Biochemist: The target is bacteriophage lambda head decoration protein D, from Seleniivibrio, and the design is a 77-residue minibinder.

Target sequence: MATVNGVVGTQTITGKTVTDGRHPAVIRTMEFASGAGIIRAGEIIALSTAGKAVSFDPAASDSKKTPVGVCIQDIDTAKDTAGSVAVHGTVMKKSLTVKGTEASSADIAALEANTPVWVY

Starting binder: SVNALMRELIDLVRDGAPSLSPEDRAAMEELDDEGFDLVVEWFEVKKKGDAKVTAAKEKATMATLRKHIKEVKAYLQ

Computed backbone of the complex, before any changes:
């Protein structure tokens, strides 16, 4: 029987490390908006009004101002729109971005207020 | 708040578990895991948008988290 101590981190996604490992992330495949460009691992993700994954935009007046998770591997939406998003668990502060720029304290607060994702 | 209580529980377990026996560590980690699952359920209820249902689930979730925090603190003393 596997112990909790021996299982932490066995589902770590390769590449840029986004997850912390205490509560391994639940990864959901999400449909990204076509033409959203290249979205990098660590980018905070929201939903467009059409329900597609896009970068979280704290200045938006619509659904894009409400985080739903964190992108865990790079996706080029011109090539493929099925991307992986951590929707709950613990994530590393140093890995988080908003529109490609380091996430602010306010951005982190928005993520933690709207999702079961906690930032360490 | 739910978020604040859950963070407190995660922090206690992360900081405290290495100092305990394997059995006590497993018990503490189970309390953390159970709390985390309840928080996930609360977020799912919240997304449905019924304010009364959300508030009732929030109250129950916070009560359980406070209980688990107390139990974890007892392991650490």
């Amino acid at each position: 029987m596997a112990t909790v101590n021996g299982v932490v981190g066995t589902q770590t996604i390769t590449g840029k490390t986004v997850t912390d490992g205490r509560h391994p992330a639940v990864i959901r495949t999400m449909e990204f908006a076509s033409g959203a460009g290249i979205i990098r691992a660590g980018e905070i993700i929201a939903l467009s009004t059409a329900g597609k994954a896009v970068s979280f935009d704290p200045a938006a007046s619509d659904s894009k101002k409400t985080p739903v998770g964190v992108c865990i591997q790079d996706i080029d939406t011109a090539k493929d729109t099925a991307g992986s998003v951590a929707v709950h668990g613990t994530v590393m502060k140093k890995s988080l971005t908003v529109k490609g720029t380091e996430a602010s304290s306010a951005d982190i607060a928005a993520l933690e207020a709207n999702t079961p994702v906690w930032v360490y | 708040s739910v978020n604040a209580l859950m963070r407190e529980l995660i922090d206690l377990v992360r900081d405290g578990a290495p100092s305990l026996s394997p059995e006590d560590r497993a018990a503490m980690e189970e309390l953390d895991d159970e709390g985390f699952d309840l928080v996930v359920e609360w977020f799912e209820v919240k997304k449905k948008g019924d304010a009364k249902v959300t508030a009732a689930k929030e109250k129950a979730t916070m009560a359980t988290l406070r209980k688990h925090i107390k139990e974890v603190k007892a392991y650490l003393q």

What is the site like?

Structural biologist: It spans strands and loops, mixing nonpolar and aromatic side chains with charged ones. Every structure and every effect on binding here is a computational judgment from a predicted interface, with nothing measured.

Biochemist: Each trial mutates the best binder so far, the incumbent. Do E29S, F36W, V40I and F43M make the association less stable?

Structural biologist: Yes, it is predicted to be less stable. Neither this helix 2 variant nor the start docks reliably, so contacts cannot explain why.

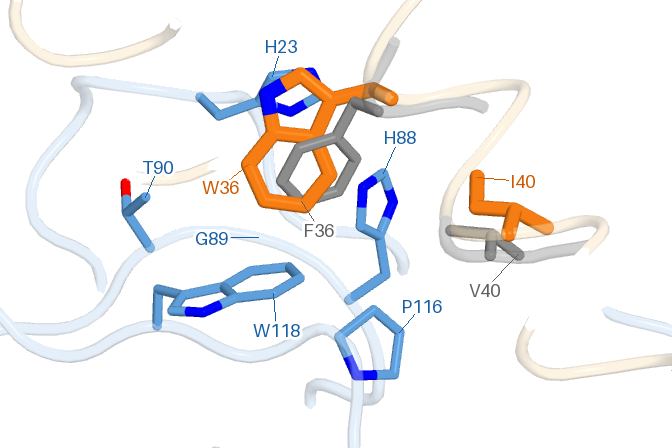
F36W and V40I near target H23, H88, P116 and W118, with old side chains gray, new ones orange and target residues blue. These views use one predicted model apiece and draw its polar contacts as dashes; some don't hold up in repeat predictions, and the text doesn't count them.

Biochemist: Imagine the start with I10W, D11I, F36V and V39I. How does its affinity compare?

Structural biologist: Predicted affinity is lower. With these changes to helices 1 and 2 the placement is still uncertain, and the start remains the incumbent.

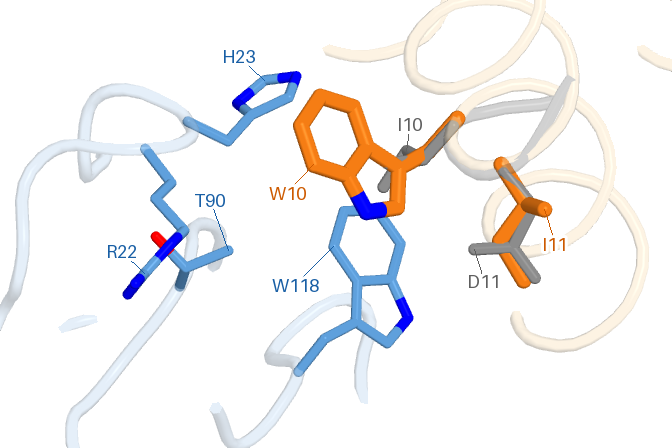
I10W and D11I near target R22, H23, T90 and W118, with the old binder laid onto the new pose.

Biochemist: Would F36Y hurt the binder's grip?

Structural biologist: No, the predicted grip improves, and F36Y is kept. A definite pose emerges, with Y36 on helix 2 against target H23, H88, P116 and W118, hydrogen bonding to the backbone of G89 and P116. The added hydroxyl probably helps fix the ring in one place.

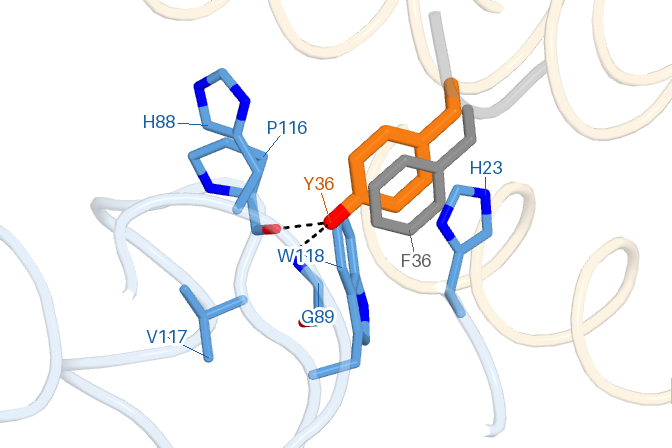
F36Y among target H23, H88, G89, P116 and W118.

Biochemist: Rank I10M, V39T, K47E and H68F together against the incumbent. Which binds more strongly?

Structural biologist: The variant is predicted to be far stronger and takes over. M10 on helix 1 keeps target H23 and Y120, trading R22 for T90 and W118. On helix 2, T39 leaves target W118 to hydrogen bond with H88, and E47 gains a salt bridge to target R28. Position 68 makes no lasting contact either way.

The pose also shifts. Binder N3, R7 and R14 gain hydrogen bonds, while Y36 loses its two to the target backbone and V40 leaves target P116. No single mutation can take the credit.

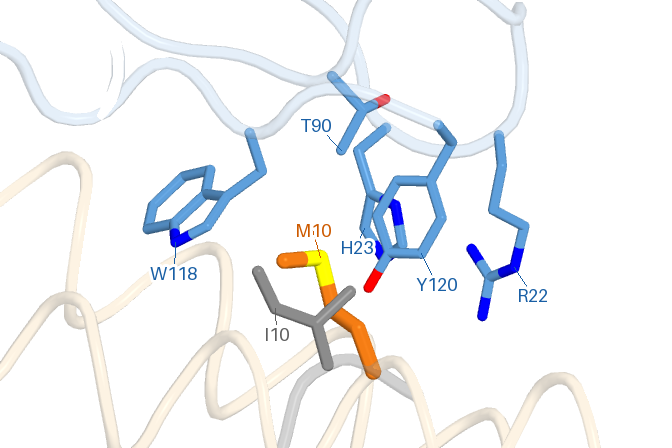
I10M beside target R22, H23, T90, W118 and Y120.

Biochemist: Do R14Q, D32H, T39H and W42N destabilize the association?

Structural biologist: Yes, greatly, in the prediction. Binder R14 and D32 lose their salt bridges to target D20 and R22, respectively, and position 42 lets go of target P116. H39 still hydrogen bonds to target H88. The missing charge pairs are a plausible cause.

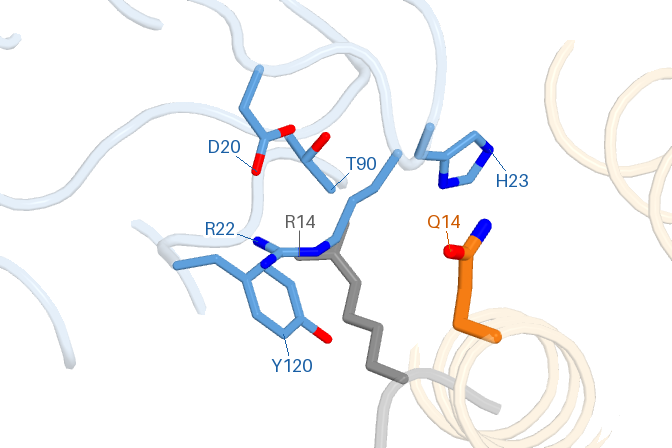
R14Q near target D20, R22, H23 and Y120.

Biochemist: Suppose the incumbent carries R7I, R14F, D32Y and W42F. What happens to affinity?

Structural biologist: Computed affinity is far lower, and the pose becomes uncertain. In the incumbent, R7, R14 and D32 pair with target E112, D20 and R22, and W42 rests on target P116. Uncharged replacements cannot make those salt bridges, which may explain the drop.

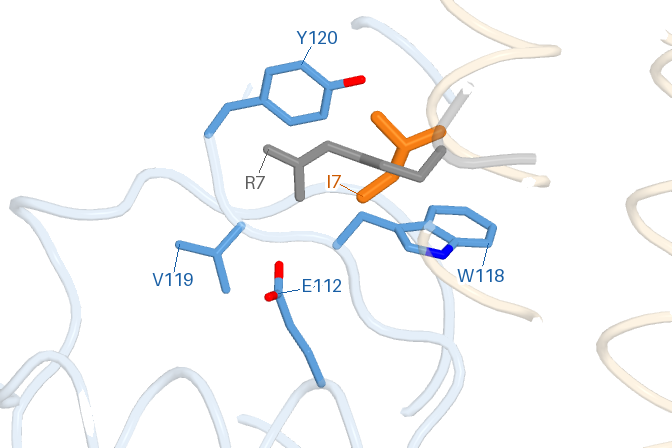
R7I near target E112, W118, V119 and Y120.

Biochemist: Would E44M with K73R weaken the grip?

Structural biologist: No, the modelled grip improves, and both carry forward. E44 on helix 2 only grazes target R28, whereas M44 lies against V26 and R28. Binder D33 gains a hydrogen bond to target H23 as binder R14 loses one. Position 73 stays off the interface, so methionine's nonpolar packing is the likelier contributor, though it is not tried alone.

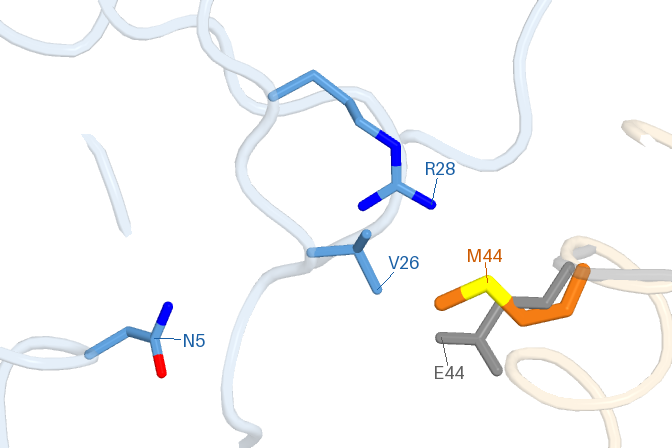
E44M beside target N5, V26 and R28.

Biochemist: Which binds more strongly, the incumbent or a variant with N3R, E29N, Y36D and E47R?

Structural biologist: The incumbent, by a wide predicted margin, and the variant has no dependable placement. Y36D removes a ring nestled among target H23, P24, H88, G89 and W118, while E47R puts a like charge by target R28. Binder N3's hydrogen bonds to target T115 and W118 are also at risk, whereas E29 has little contact to lose.

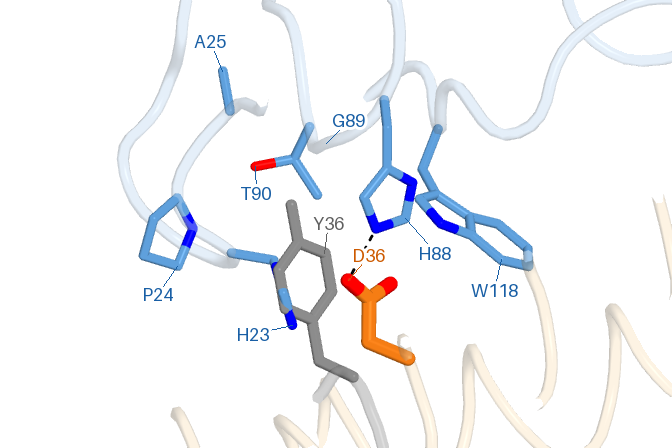
Y36D among target H23, P24, H88, G89 and W118.

Biochemist: Does A60E make the complex less stable?

Structural biologist: No, computed stability is about the same, so the incumbent stays. Neither side chain at this helix 3 position engages the target.

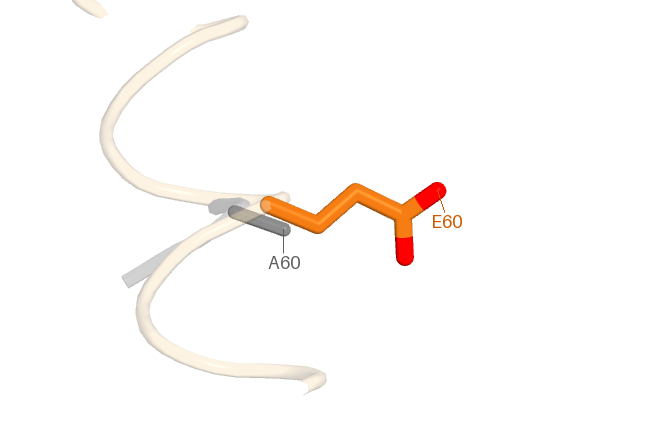
A60E, with no target residue close enough to draw.

Biochemist: Picture M10I, R14Y, D33N and V40A together. How does affinity compare?

Structural biologist: It is predicted to be far lower. Y14 contacts target R22 but lacks the bridge to D20, and binder positions 32 and 33 both lose their bridges to target R22. Packing thins too: I10 misses target T90, and A40 loses target V26 and only brushes H88. Both kinds of loss may matter.

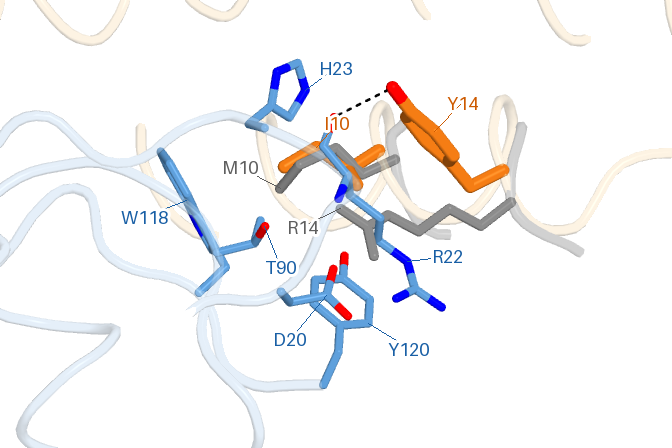
M10I and R14Y near target D20, R22, H23, T90, W118 and Y120.

Biochemist: Would R7N, D32F and E47D loosen the binder's hold?

Structural biologist: Yes, predicted binding weakens sharply, leaving no trustworthy pose. Asparagine lacks the charge and reach that let R7 pair with target E112 and lie along W118 and Y120. Phenylalanine cannot reproduce D32's polar bonds to target R22 and H23. E47D at least preserves the charge facing target R28.

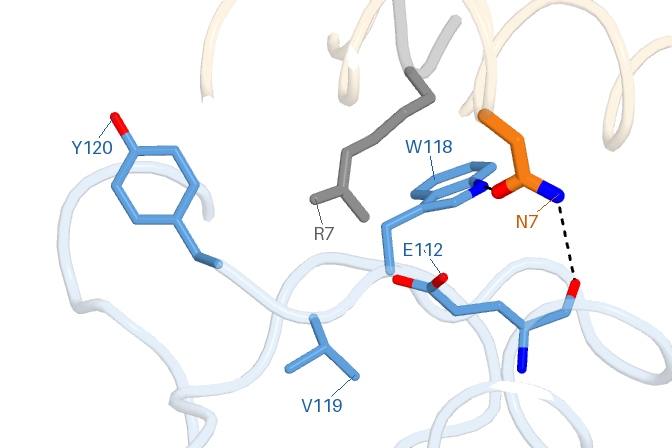
R7N near target E112, W118, V119 and Y120.

Biochemist: How does K46A rank against the incumbent?

Structural biologist: They look equivalent in the prediction, so the incumbent stands. Although on helix 2, neither residue holds a contact with the target.

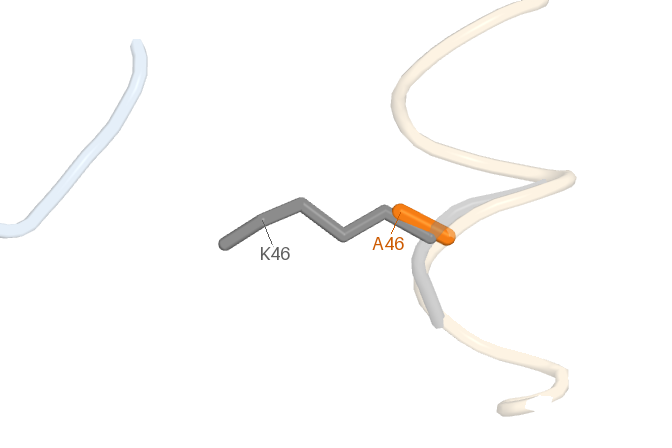
K46A, with no target residue near enough to show.

Biochemist: Is the association less stable with N3L, R7Y, D32E and F43L?

Structural biologist: Yes, much less stable as modelled, with docking uncertain. The binder gives up N3's amide, R7's charge by target E112, and F43's ring against target V87, H88 and P116. It also lengthens an acid paired with target R22. These effects cannot be separated.

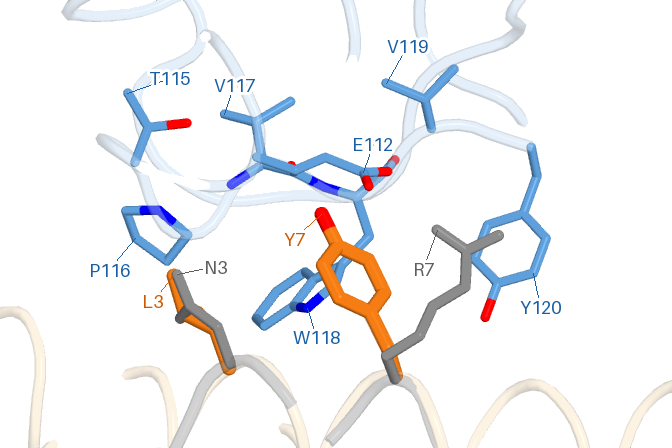
R7Y and N3L near target E112, T115, P116, W118 and Y120, with the variant laid onto the earlier design's pose.

Biochemist: Imagine only R14K, D32N and Y36I differ. Where does affinity land?

Structural biologist: Far below the incumbent's, by prediction, and without a settled pose. Lysine keeps the charge facing target D20, but asparagine cannot form a salt bridge with target R22. Isoleucine lacks Y36's ring and hydroxyl, probably sacrificing packing and hydrogen bonds to target H88 and the P24 backbone.

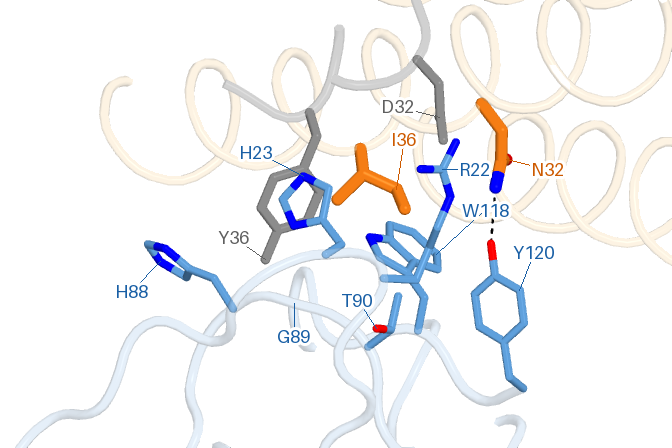
Y36I and D32N near target R22, H23, H88 and W118.

Biochemist: Would L20K, W42E and K46A hurt the grip?

Structural biologist: No, it is expected to improve, and this becomes the incumbent. The contacts do not readily explain it. Loop position 20 and position 46 stay off the target, W42's contact with target P116 disappears, and M44 leaves target R28. Meanwhile N3 gains packing on target W118, and T39 a backbone hydrogen bond with target H88. K46A alone is neutral, which suggests the other two mutations or the combination.

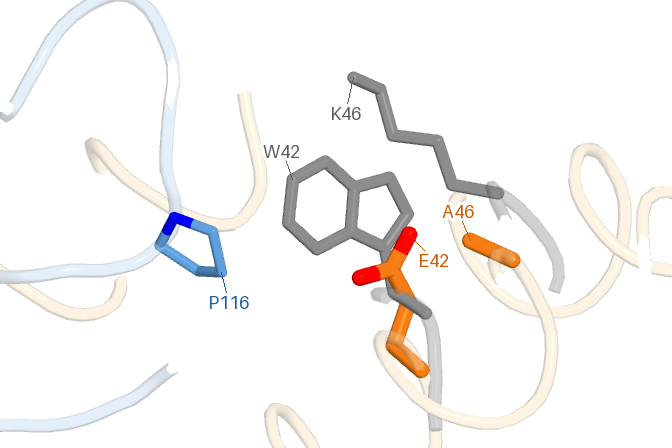
W42E and K46A with target P116.

Biochemist: Rank F43K plus E47K against the incumbent. Which is stronger?

Structural biologist: The incumbent is predicted to bind far more strongly, and the variant cannot be placed with confidence. K43 brings a charge to where phenylalanine covers target V87, H88 and P116, and K47 probably repels target R28, which glutamate attracts.

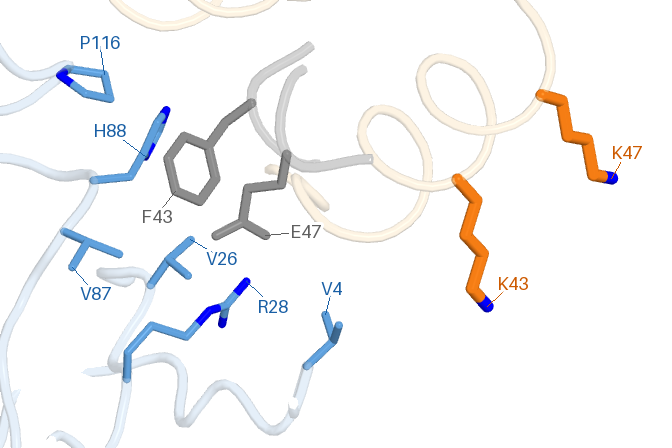
F43K and E47K near target R28, V87, H88 and P116, with the variant laid onto the earlier design's pose.

Biochemist: Does E47D alone destabilize the association?

Structural biologist: No, predicted stability is roughly unchanged, and E47 stays. The shorter acid still bridges to target R28, so charge seems to matter more than length. That points to R7N, D32F or the combination for the earlier drop involving E47D.

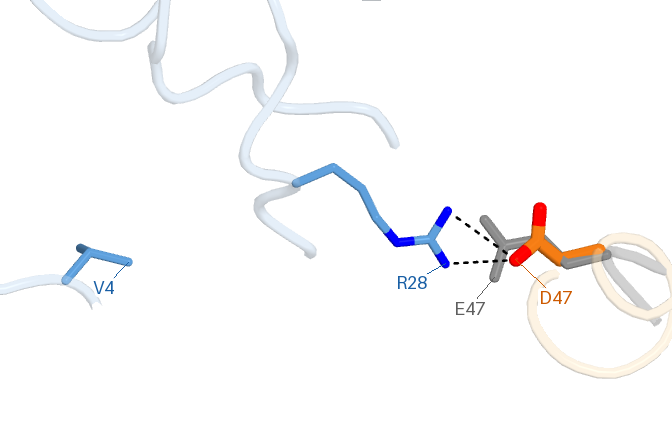
E47D beside target V4 and R28.

Biochemist: Consider a binder differing only by R14E. How does its affinity compare?

Structural biologist: Modelled affinity is lower. R14 bridges to target D20 and lies against R22 and Y120. E14 instead pairs with target R22, while binder D32 and D33 lose their bridges to it. The new acid appears to compete for a partner already taken.

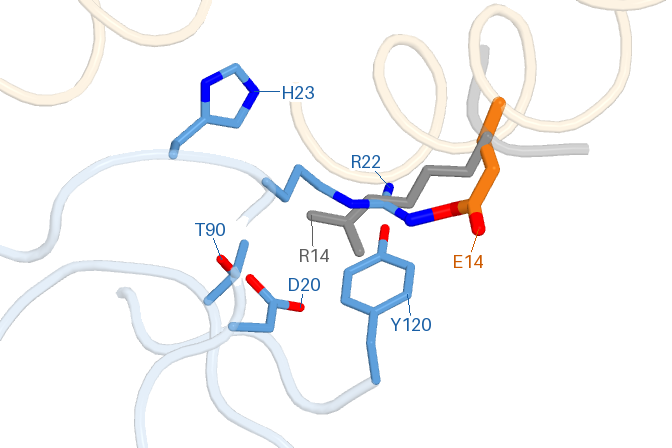
R14E near target D20, R22, H23 and Y120.

Biochemist: Which design is best overall?

Structural biologist: The one carrying I10M, L20K, F36Y, V39T, W42E, E44M, K46A, K47E, H68F and K73R. It is predicted to bind far better than the start, with a confidently modelled interface.

Final binder: SVNALMRELMDLVRDGAPSKSPEDRAAMEELDDEGYDLTVEEFMVAEKGDAKVTAAKEKATMATLRKFIKEVRAYLQ

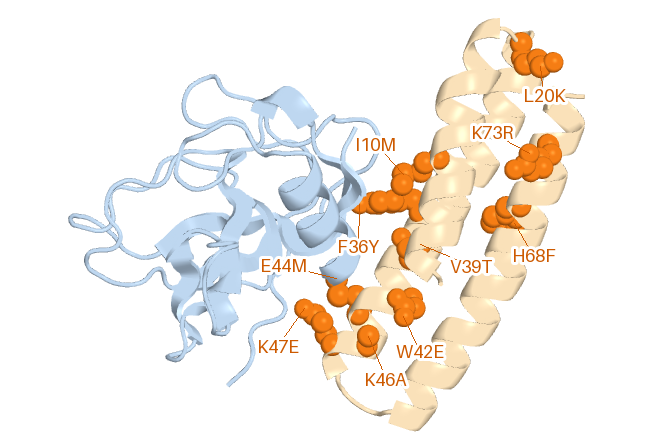
The whole final complex, with the target pale blue, the binder pale orange and side chains that differ from the start as orange spheres.

Biochemist: What does this target want from a binder?

Structural biologist: The predictions favor a packed center flanked by matched charges. On helix 2, that means tyrosine at 36, the one gain traced to a single mutation, among target H23, H88 and W118. A small polar T39 hydrogen bonds to target H88, and nonpolar V40, F43 and M44 cover target V26, V87, H88 and P116. On helix 1, M6 and M10 meet target W118, while N3 and D11 hydrogen bond to the target's T115 backbone and Y120.

Around that center, they favor arginines at 7 and 14 for target E112 and D20, aspartates at 32 and 33 for target R22 and H23, and either acid at 47 for target R28. They disfavor neutralizing or reversing those charges and removing the rings at 36 and 43, though most of that evidence comes from mutations made in groups.